Scientist: The target is coenzyme PQQ synthesis protein D (PqqD) from Demequina, with this sequence: MNRRLTRTPGLAEVVREDRAVVLNLPQLEEQQSPYVFEGPAFEIWRRIDGSRSQRLIVSELAAAFEVDEDVMEQDVRGFVATIAELGLIDYGQPDA

The starting design is a 72-residue minibinder: SNEYPGDFVKDLMRSVRQNFENYLEKGIITLDQAKRTHAMLKGMVDRIKDKKYKKEGEEELEEIEKIIKKFE

This is the structural model for those sequences.
Amino acid sequence: MNRRLTRTPGLAEVVREDRAVVLNLPQLEEQQSPYVFEGPAFEIWRRIDGSRSQRLIVSELAAAFEVDEDVMEQDVRGFVATIAELGLIDYGQPDA
Amino acid sequence: SNEYPGDFVKDLMRSVRQNFENYLEKGIITLDQAKRTHAMLKGMVDRIKDKKYKKEGEEELEEIEKIIKKFE
Repeated sequence: MNRRLTRTPGLAEVVREDRAVVLNLPQLEEQQSPYVFEGPAFEIWRRIDGSRSQRLIVSELAAAFEVDEDVMEQDVRGFVATIAELGLIDYGQPDA
Repeated sequence: SNEYPGDFVKDLMRSVRQNFENYLEKGIITLDQAKRTHAMLKGMVDRIKDKKYKKEGEEELEEIEKIIKKFE
């Protein structure tokens, strides 16, 4: 639960003010469309940079959106599980 | 529709070009994956309607092709 989330190697991305569009170059033929992250998905995605655990992402977003941590945790967990299944992230070393 | 504006496609090509050599050097992508990426990106560029952005995308594709040739 405290492992830092990192992006898998090999991504190419375009970031706009309100969205990110991502290609997974090692797996491009398995998925023909770029992944588009908007709204809450974008806010979760942009925090997955190797510096934060899922728990920290939940805490930051719950505060930012003024939503109960239990509600935010469920949303973050679901999205993280989805992008992990897509091969877009890795779990790093546990925090010390 | 899932079509992207030409300026967006051009910026995506640039992101790929900027990372391609490093990814090939480190073995993050294989030469075959790089060639397939180029082919798929060419399809996206060919669909750009705006002539300015299409030309810019084609320029990015040429740079990607030069990078691929370094590793052949």

How does it sit on the target?

Colleague: All structures and binding effects here are computed, not measured. On the binder's first helix, F8 and L12 cover a patch formed by target V14, V21 and L23, while D11 pairs with target R16. Binder S15, Y23 and Q33 hydrogen-bond to the target backbone at E13, L11 and P26, respectively. Binder F20 and I29 meet target L25, T37 and M40 on the second helix meet target L28, and Y4 rests on target P34.

Scientist: Would ordering L12W give me a better binder than I have now?

Colleague: No, a worse one is predicted. Tryptophan reaches target E13, V21 and P34 and bonds to the V21 backbone, but gives up target L23, while binder I29 loses target L25. The large ring may disturb the fit elsewhere. The starting design remains the parent, the best design so far.

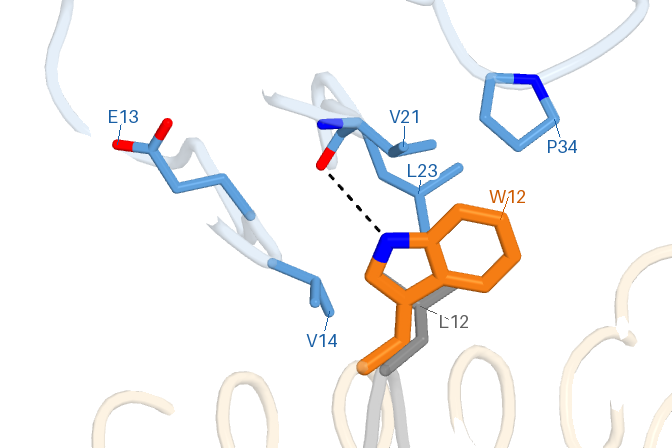
L12W is shown with target E13, V14, V21, L23 and P34, with the old side chain gray, the new one orange and target residues blue. Dashes in these pictures mark polar contacts in a single prediction; the discussion ignores those that don't recur across predictions.

Scientist: Choose one label for V16M: beneficial, detrimental or neutral.

Colleague: Strongly detrimental, by prediction. Binder V16, on the first helix, only grazes target A12, L23 and L25, whereas methionine presses against A12 and L25. Those contacts alone don't explain the loss, though room may be limited here.

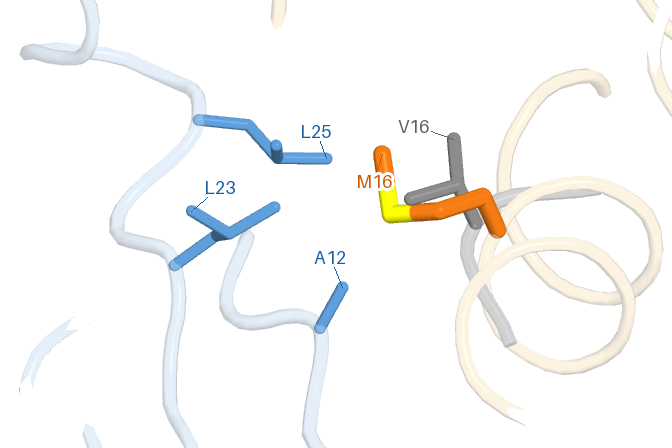
V16M is shown with target A12, L23 and L25.

Scientist: Does D11I+V16W+M40I weaken or strengthen the association?

Colleague: It is predicted to weaken it greatly, and no reliable bound arrangement emerges. The edits remove the charge that pairs with target R16, enlarge binder position 16 and replace the methionine against target L28. Any of these could contribute.

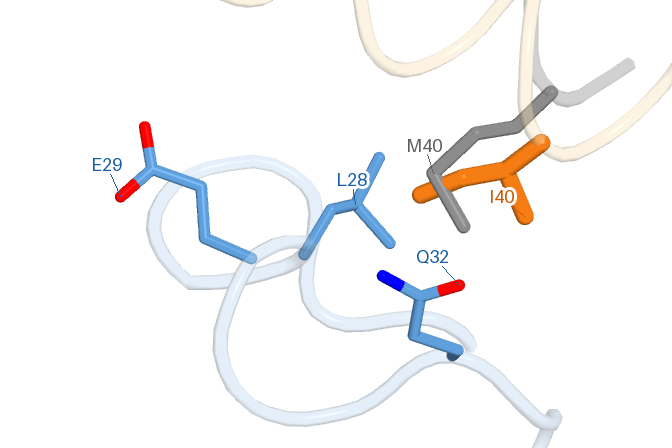
M40I is shown with target L28, E29 and Q32.

Scientist: How would binding shift if the binder took on F8I+Q33N+M44L?

Colleague: It is expected to strengthen, and this becomes the parent. Binder I8 keeps target V21 but leaves V14, and N33 preserves the bond to the target P26 backbone. On the second helix, L44 reaches target P34, where methionine had no steady partner. Binder Y4 also gains a bond to that proline's backbone, and T37 meets target L25. Fuller nonpolar coverage may help, but no single edit can take the credit.

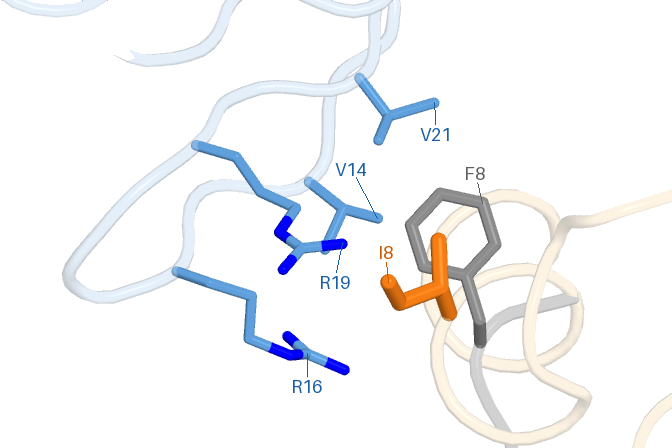
F8I is shown with target V14, R16, R19 and V21.

Scientist: Would Y23K+N33M give me a better binder than this parent?

Colleague: No, a far worse one in the predictions. Binder K23 still lies against target G10 and L25, and M33 against target P26, but the hydrogen bonds to the L11 and P26 backbones both disappear. Their loss plausibly outweighs the gains, which include a salt bridge from binder R36 to target E29.

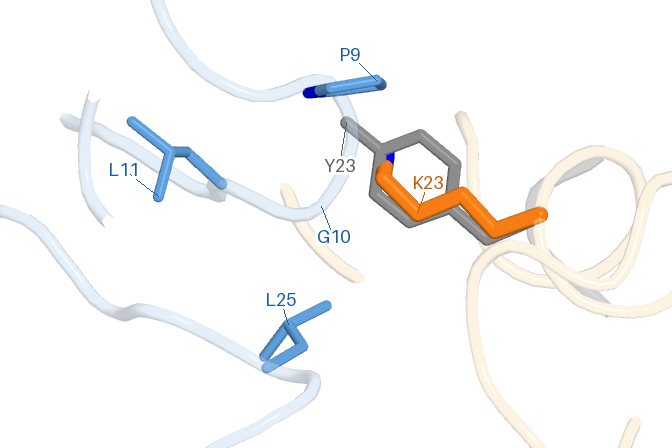
Y23K is shown with target P9, G10, L11 and L25.

Scientist: Is Y4L beneficial, detrimental or neutral?

Colleague: Beneficial for predicted binding, so it joins the parent. In the binder's opening loop, tyrosine touches target S33, P34 and V36, with hydrogen bonds to S33 and the P34 backbone. Leucine gives up those bonds and settles against target V21 and P34, suggesting that nonpolar fit matters more at this spot.

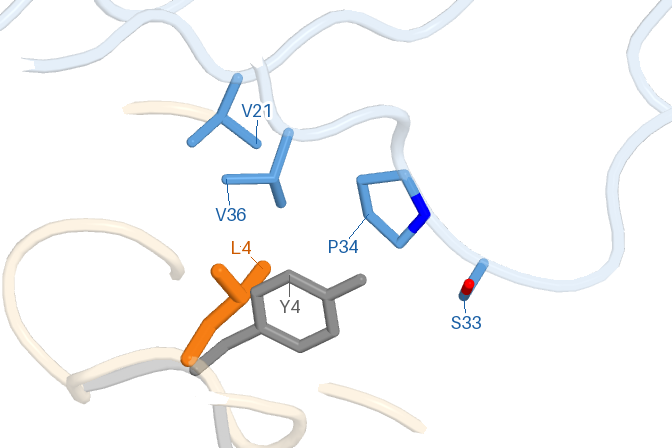
Y4L is shown with target V21, S33, P34 and V36.

Scientist: Does V16W+T37V+L41V weaken or strengthen the association?

Colleague: It weakens it sharply, as modelled. Binder W16 lands on target L25 while F20 loses that contact, and binder M40 leaves target Q31. The new valines on the second helix keep their predecessors' contacts. Tryptophan may be crowding out its neighbour, although this step doesn't isolate it.

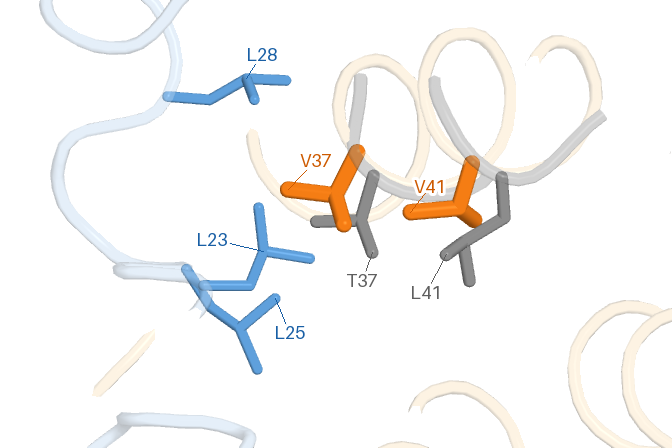
T37V+L41V is shown with target L23, L25 and L28.

Scientist: How would binding shift with L12K+M40R?

Colleague: It is predicted to weaken greatly, and the binder can't be placed with confidence. In the parent, L12 lies against target E13, V14, L23 and P34, and M40 against target L28, Q31 and S33. Burying charges against these partly nonpolar surfaces is probably costly, since they must shed water.

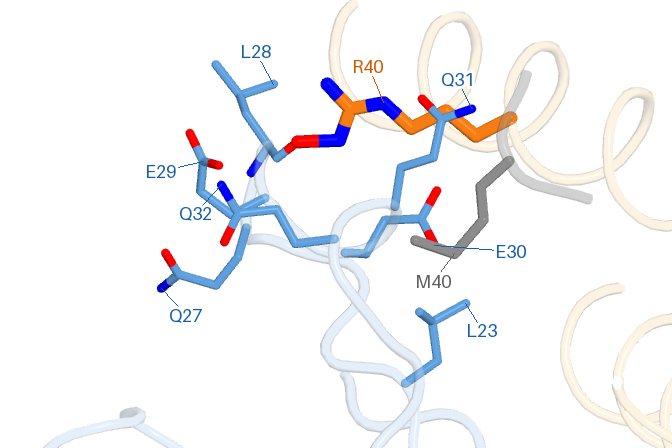
M40R is shown with target L23 and the stretch from Q27 to Q32.

Scientist: Would ordering L4N get me a better binder?

Colleague: No, a worse one is expected. Leucine's contacts with target V21 and P34 vanish, and asparagine finds no lasting partner. Binder M40 picks up target L23, but that apparently can't compensate for putting a short polar group beside a greasy patch.

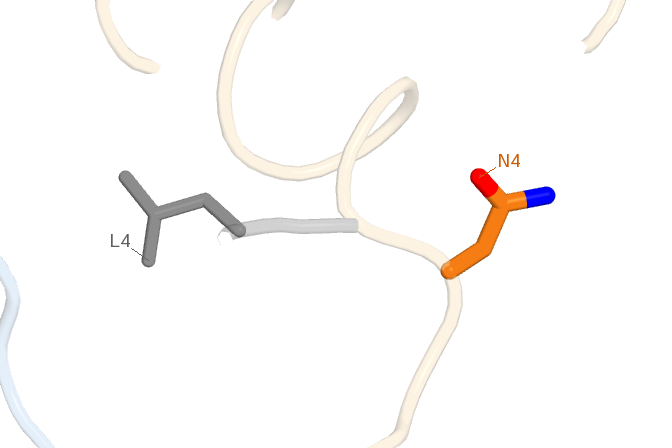
L4N is shown with the old binder laid onto the new pose and no target residue close enough to draw.

Scientist: Which label fits D11N+L44R: beneficial, detrimental or neutral?

Colleague: Detrimental, the predictions say. Binder N11 still touches target V14 but loses the salt bridge to target R16. Binder R44 keeps target P34 and adds a hydrogen bond to S33, while L4 loses target V21 and M40 loses target Q31. The missing charge pair is a plausible cause, though the arginine may share the blame.

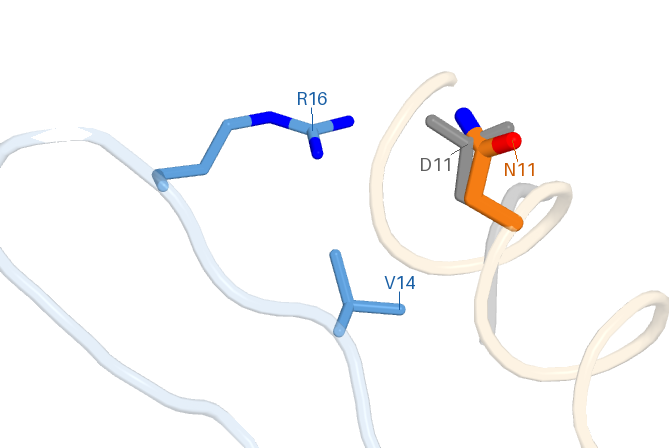
D11N is shown with target V14 and R16.

Scientist: Does L4V weaken or strengthen the association?

Colleague: It weakens the computed association. Valine only brushes target P34 and V36, where leucine sits firmly on V21 and P34. Binder I8 gains target V14, yet the design still falls behind. Position 4 seems to need reach as well as nonpolar character.

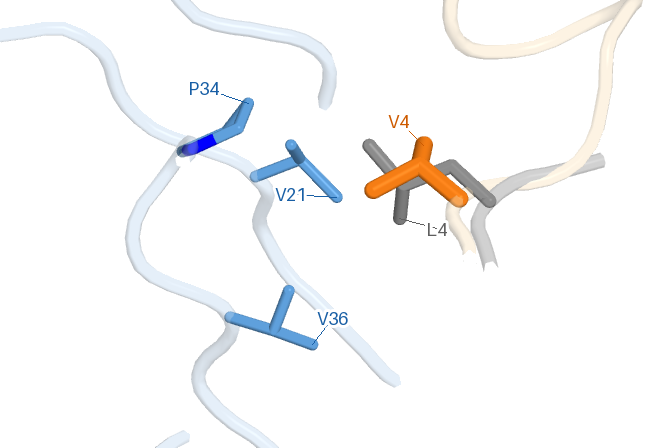
L4V is shown with target V21, P34 and V36.

Scientist: How would binding shift if the binder took on M13A+L41V?

Colleague: It is predicted to strengthen, and both edits enter the parent. The contacts don't explain why. Binder position 13, on the first helix, has no stable target contact either way, position 41 still just skims target L23, and T37 loses target L28. Smaller side chains might let the helices settle differently, but that is conjecture.

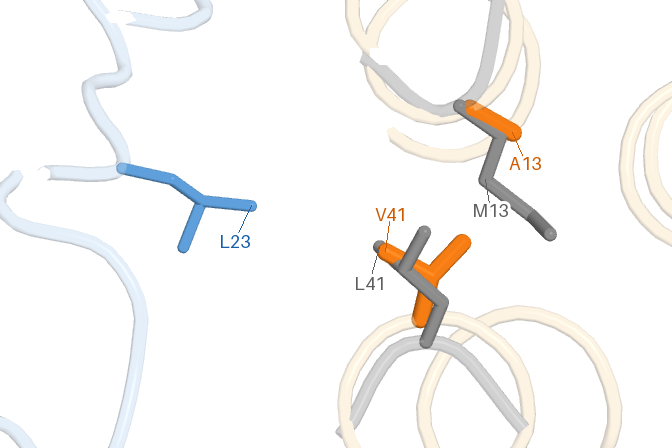
M13A+L41V is shown with target L23.

Scientist: Would S15K+N33D give me a better binder than I now have?

Colleague: No, a roughly equivalent one by prediction, so the parent stays. The bonds to the target backbone at E13 and P26 go, and binder D33, still against P26, sits near the like-charged target E29. That looks unfavorable, and the contacts don't show why it is tolerated. It does suggest that the bond from binder position 33 is dispensable.

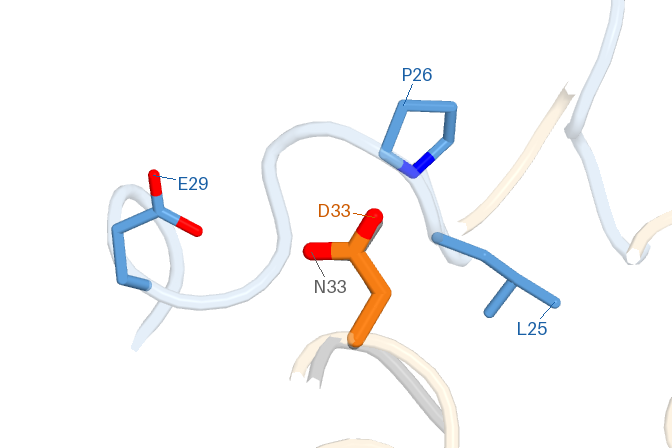
N33D is shown with target L25, P26 and E29.

Scientist: Would you call L12I beneficial, detrimental or neutral?

Colleague: Neutral as modelled, so leucine stays. Isoleucine keeps target V14 and trades L23 and P34 for V21. A nonpolar side chain of the same size seems able to use this patch about equally well, unlike the much larger tryptophan.

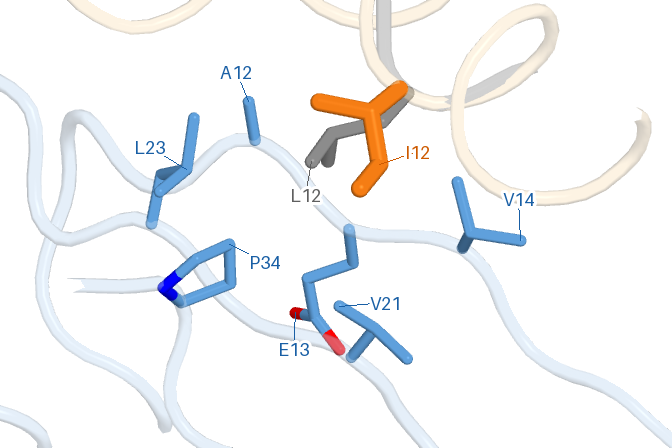
L12I is shown with target A12, E13, V14, V21, L23 and P34.

Scientist: Does M40F weaken or strengthen the association?

Colleague: It does neither in the predictions, and isn't kept. Phenylalanine holds on to target L28, leaves Q31 and adds L23, Q32, S33 and P34, while binder T37 regains target L28. There appears to be room for a ring, but a wider footprint need not bring an advantage.

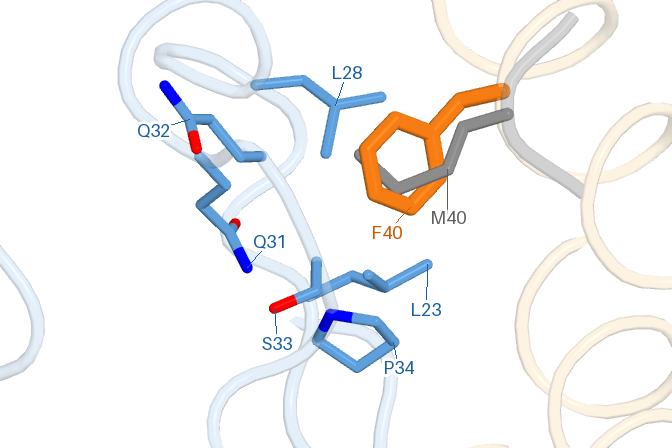
M40F is shown with target L23, L28, Q31, Q32, S33 and P34.

Scientist: How would binding respond to L4F+I29V?

Colleague: It is expected to stay about the same, leaving the parent in place. Binder F4 retains target V21 and P34 and adds V36, while V29, in the loop between the helices, still covers target L25 and P26. Among other changes, binder N33 bonds to target E29 and L12 loses target P34. Both edits probably preserve the nonpolar contacts that matter.

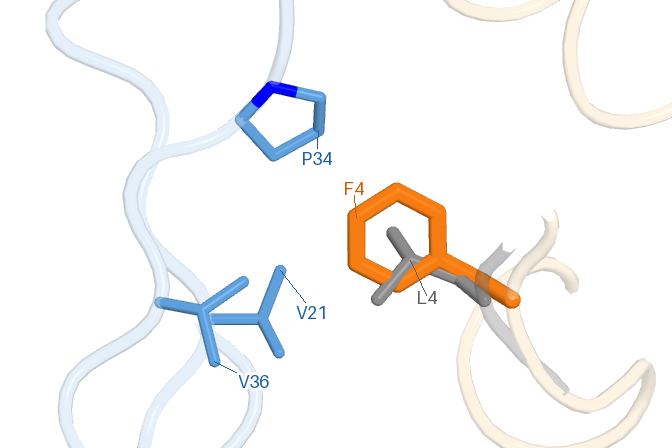
L4F is shown with target V21, P34 and V36.

Scientist: Would ordering L4I+I8S+T37M give me a better binder?

Colleague: No, a much worse one is predicted. Binder I4 and M37 keep the old partners and add target V36 and L28, respectively. Serine at position 8, however, hardly reaches the target, where isoleucine covers V14, R16 and V21. Binder L12 also loses target P34, F20 loses target L25, and Y23 loses its backbone bond. Uncovering the valine patch may unsettle the whole first helix, but the edits can't be separated.

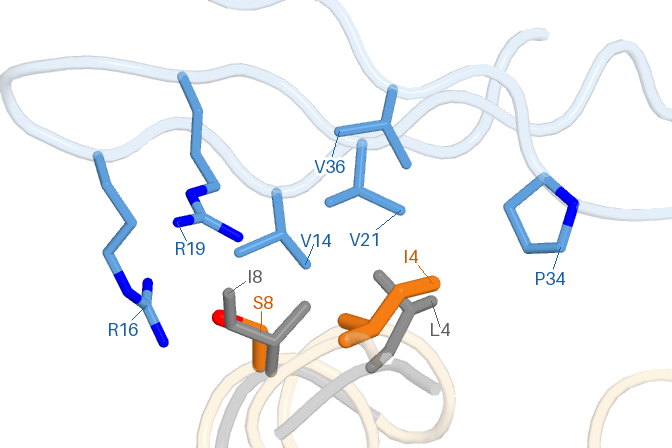
L4I+I8S is shown with target V14, R16, R19, V21, P34 and V36.

Scientist: Choose a label for I8L+F20N+R36A: beneficial, detrimental or neutral.

Colleague: Neutral for computed binding, so the parent is unchanged. Binder L8 still covers target V14 and V21, and L12 gains V21 as L4 loses it. Binder N20 only grazes target L25, and A36 replaces an arginine that was making little contact. The ring at position 20 and the charge at 36 seem dispensable, at least in this combination.

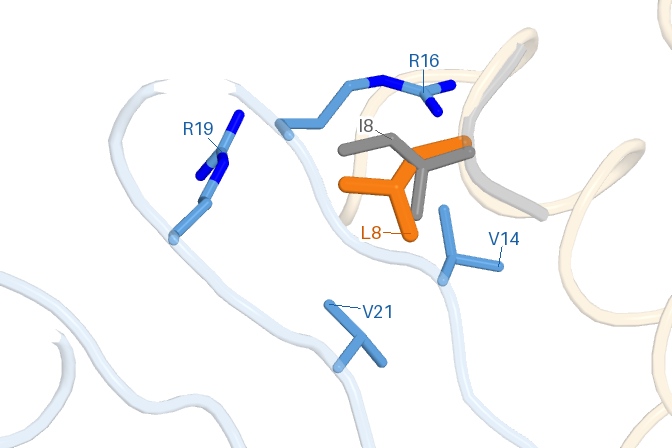
I8L is shown with target V14, R16, R19 and V21.

Scientist: Which design comes out best overall?

Colleague: The one carrying Y4L+F8I+M13A+Q33N+L41V+M44L. It is predicted to bind far better than the start, with a confidently modelled interface. Its sequence is: SNELPGDIVKDLARSVRQNFENYLEKGIITLDNAKRTHAMVKGLVDRIKDKKYKKEGEEELEEIEKIIKKFE

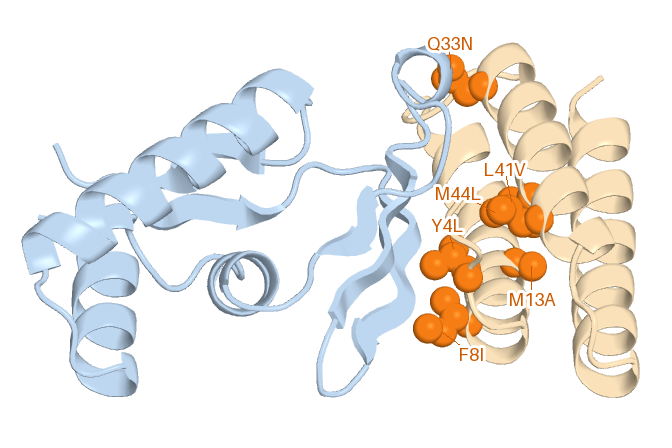
The whole final complex is shown with the target pale blue, the binder pale orange and side chains that differ from the start as orange spheres.

Scientist: What does this target want from a binder?

Colleague: The predictions favor nonpolar coverage of target V14, V21, L23 and P34, supplied by binder positions 4, 8, 12 and 44. Leucine suits position 4, with phenylalanine tolerated. Leucine or isoleucine fits at 8 and 12, and the best design has leucine at 44. Binder I29, T37 and M40 extend the coverage over target L25, P26 and L28, with room for phenylalanine at 40. Smaller residues at binder 13 and 41 are favored as a pair.

Around that core, the favored design pairs binder D7 and D11 with target R16 and keeps Y23 bonded to the target L11 backbone, though no step tests these alone. The backbone bonds from binder S15 and N33 appear more negotiable.

The predictions disfavor methionine in place of valine at binder 16, tryptophan at 12, and short side chains at 4. Combinations that put tryptophan at 16, serine at 8, or positive charge at 12, 23, 40 or 44 also fare poorly. Matching each side chain's size and chemistry to its patch appears to count for more than adding contacts.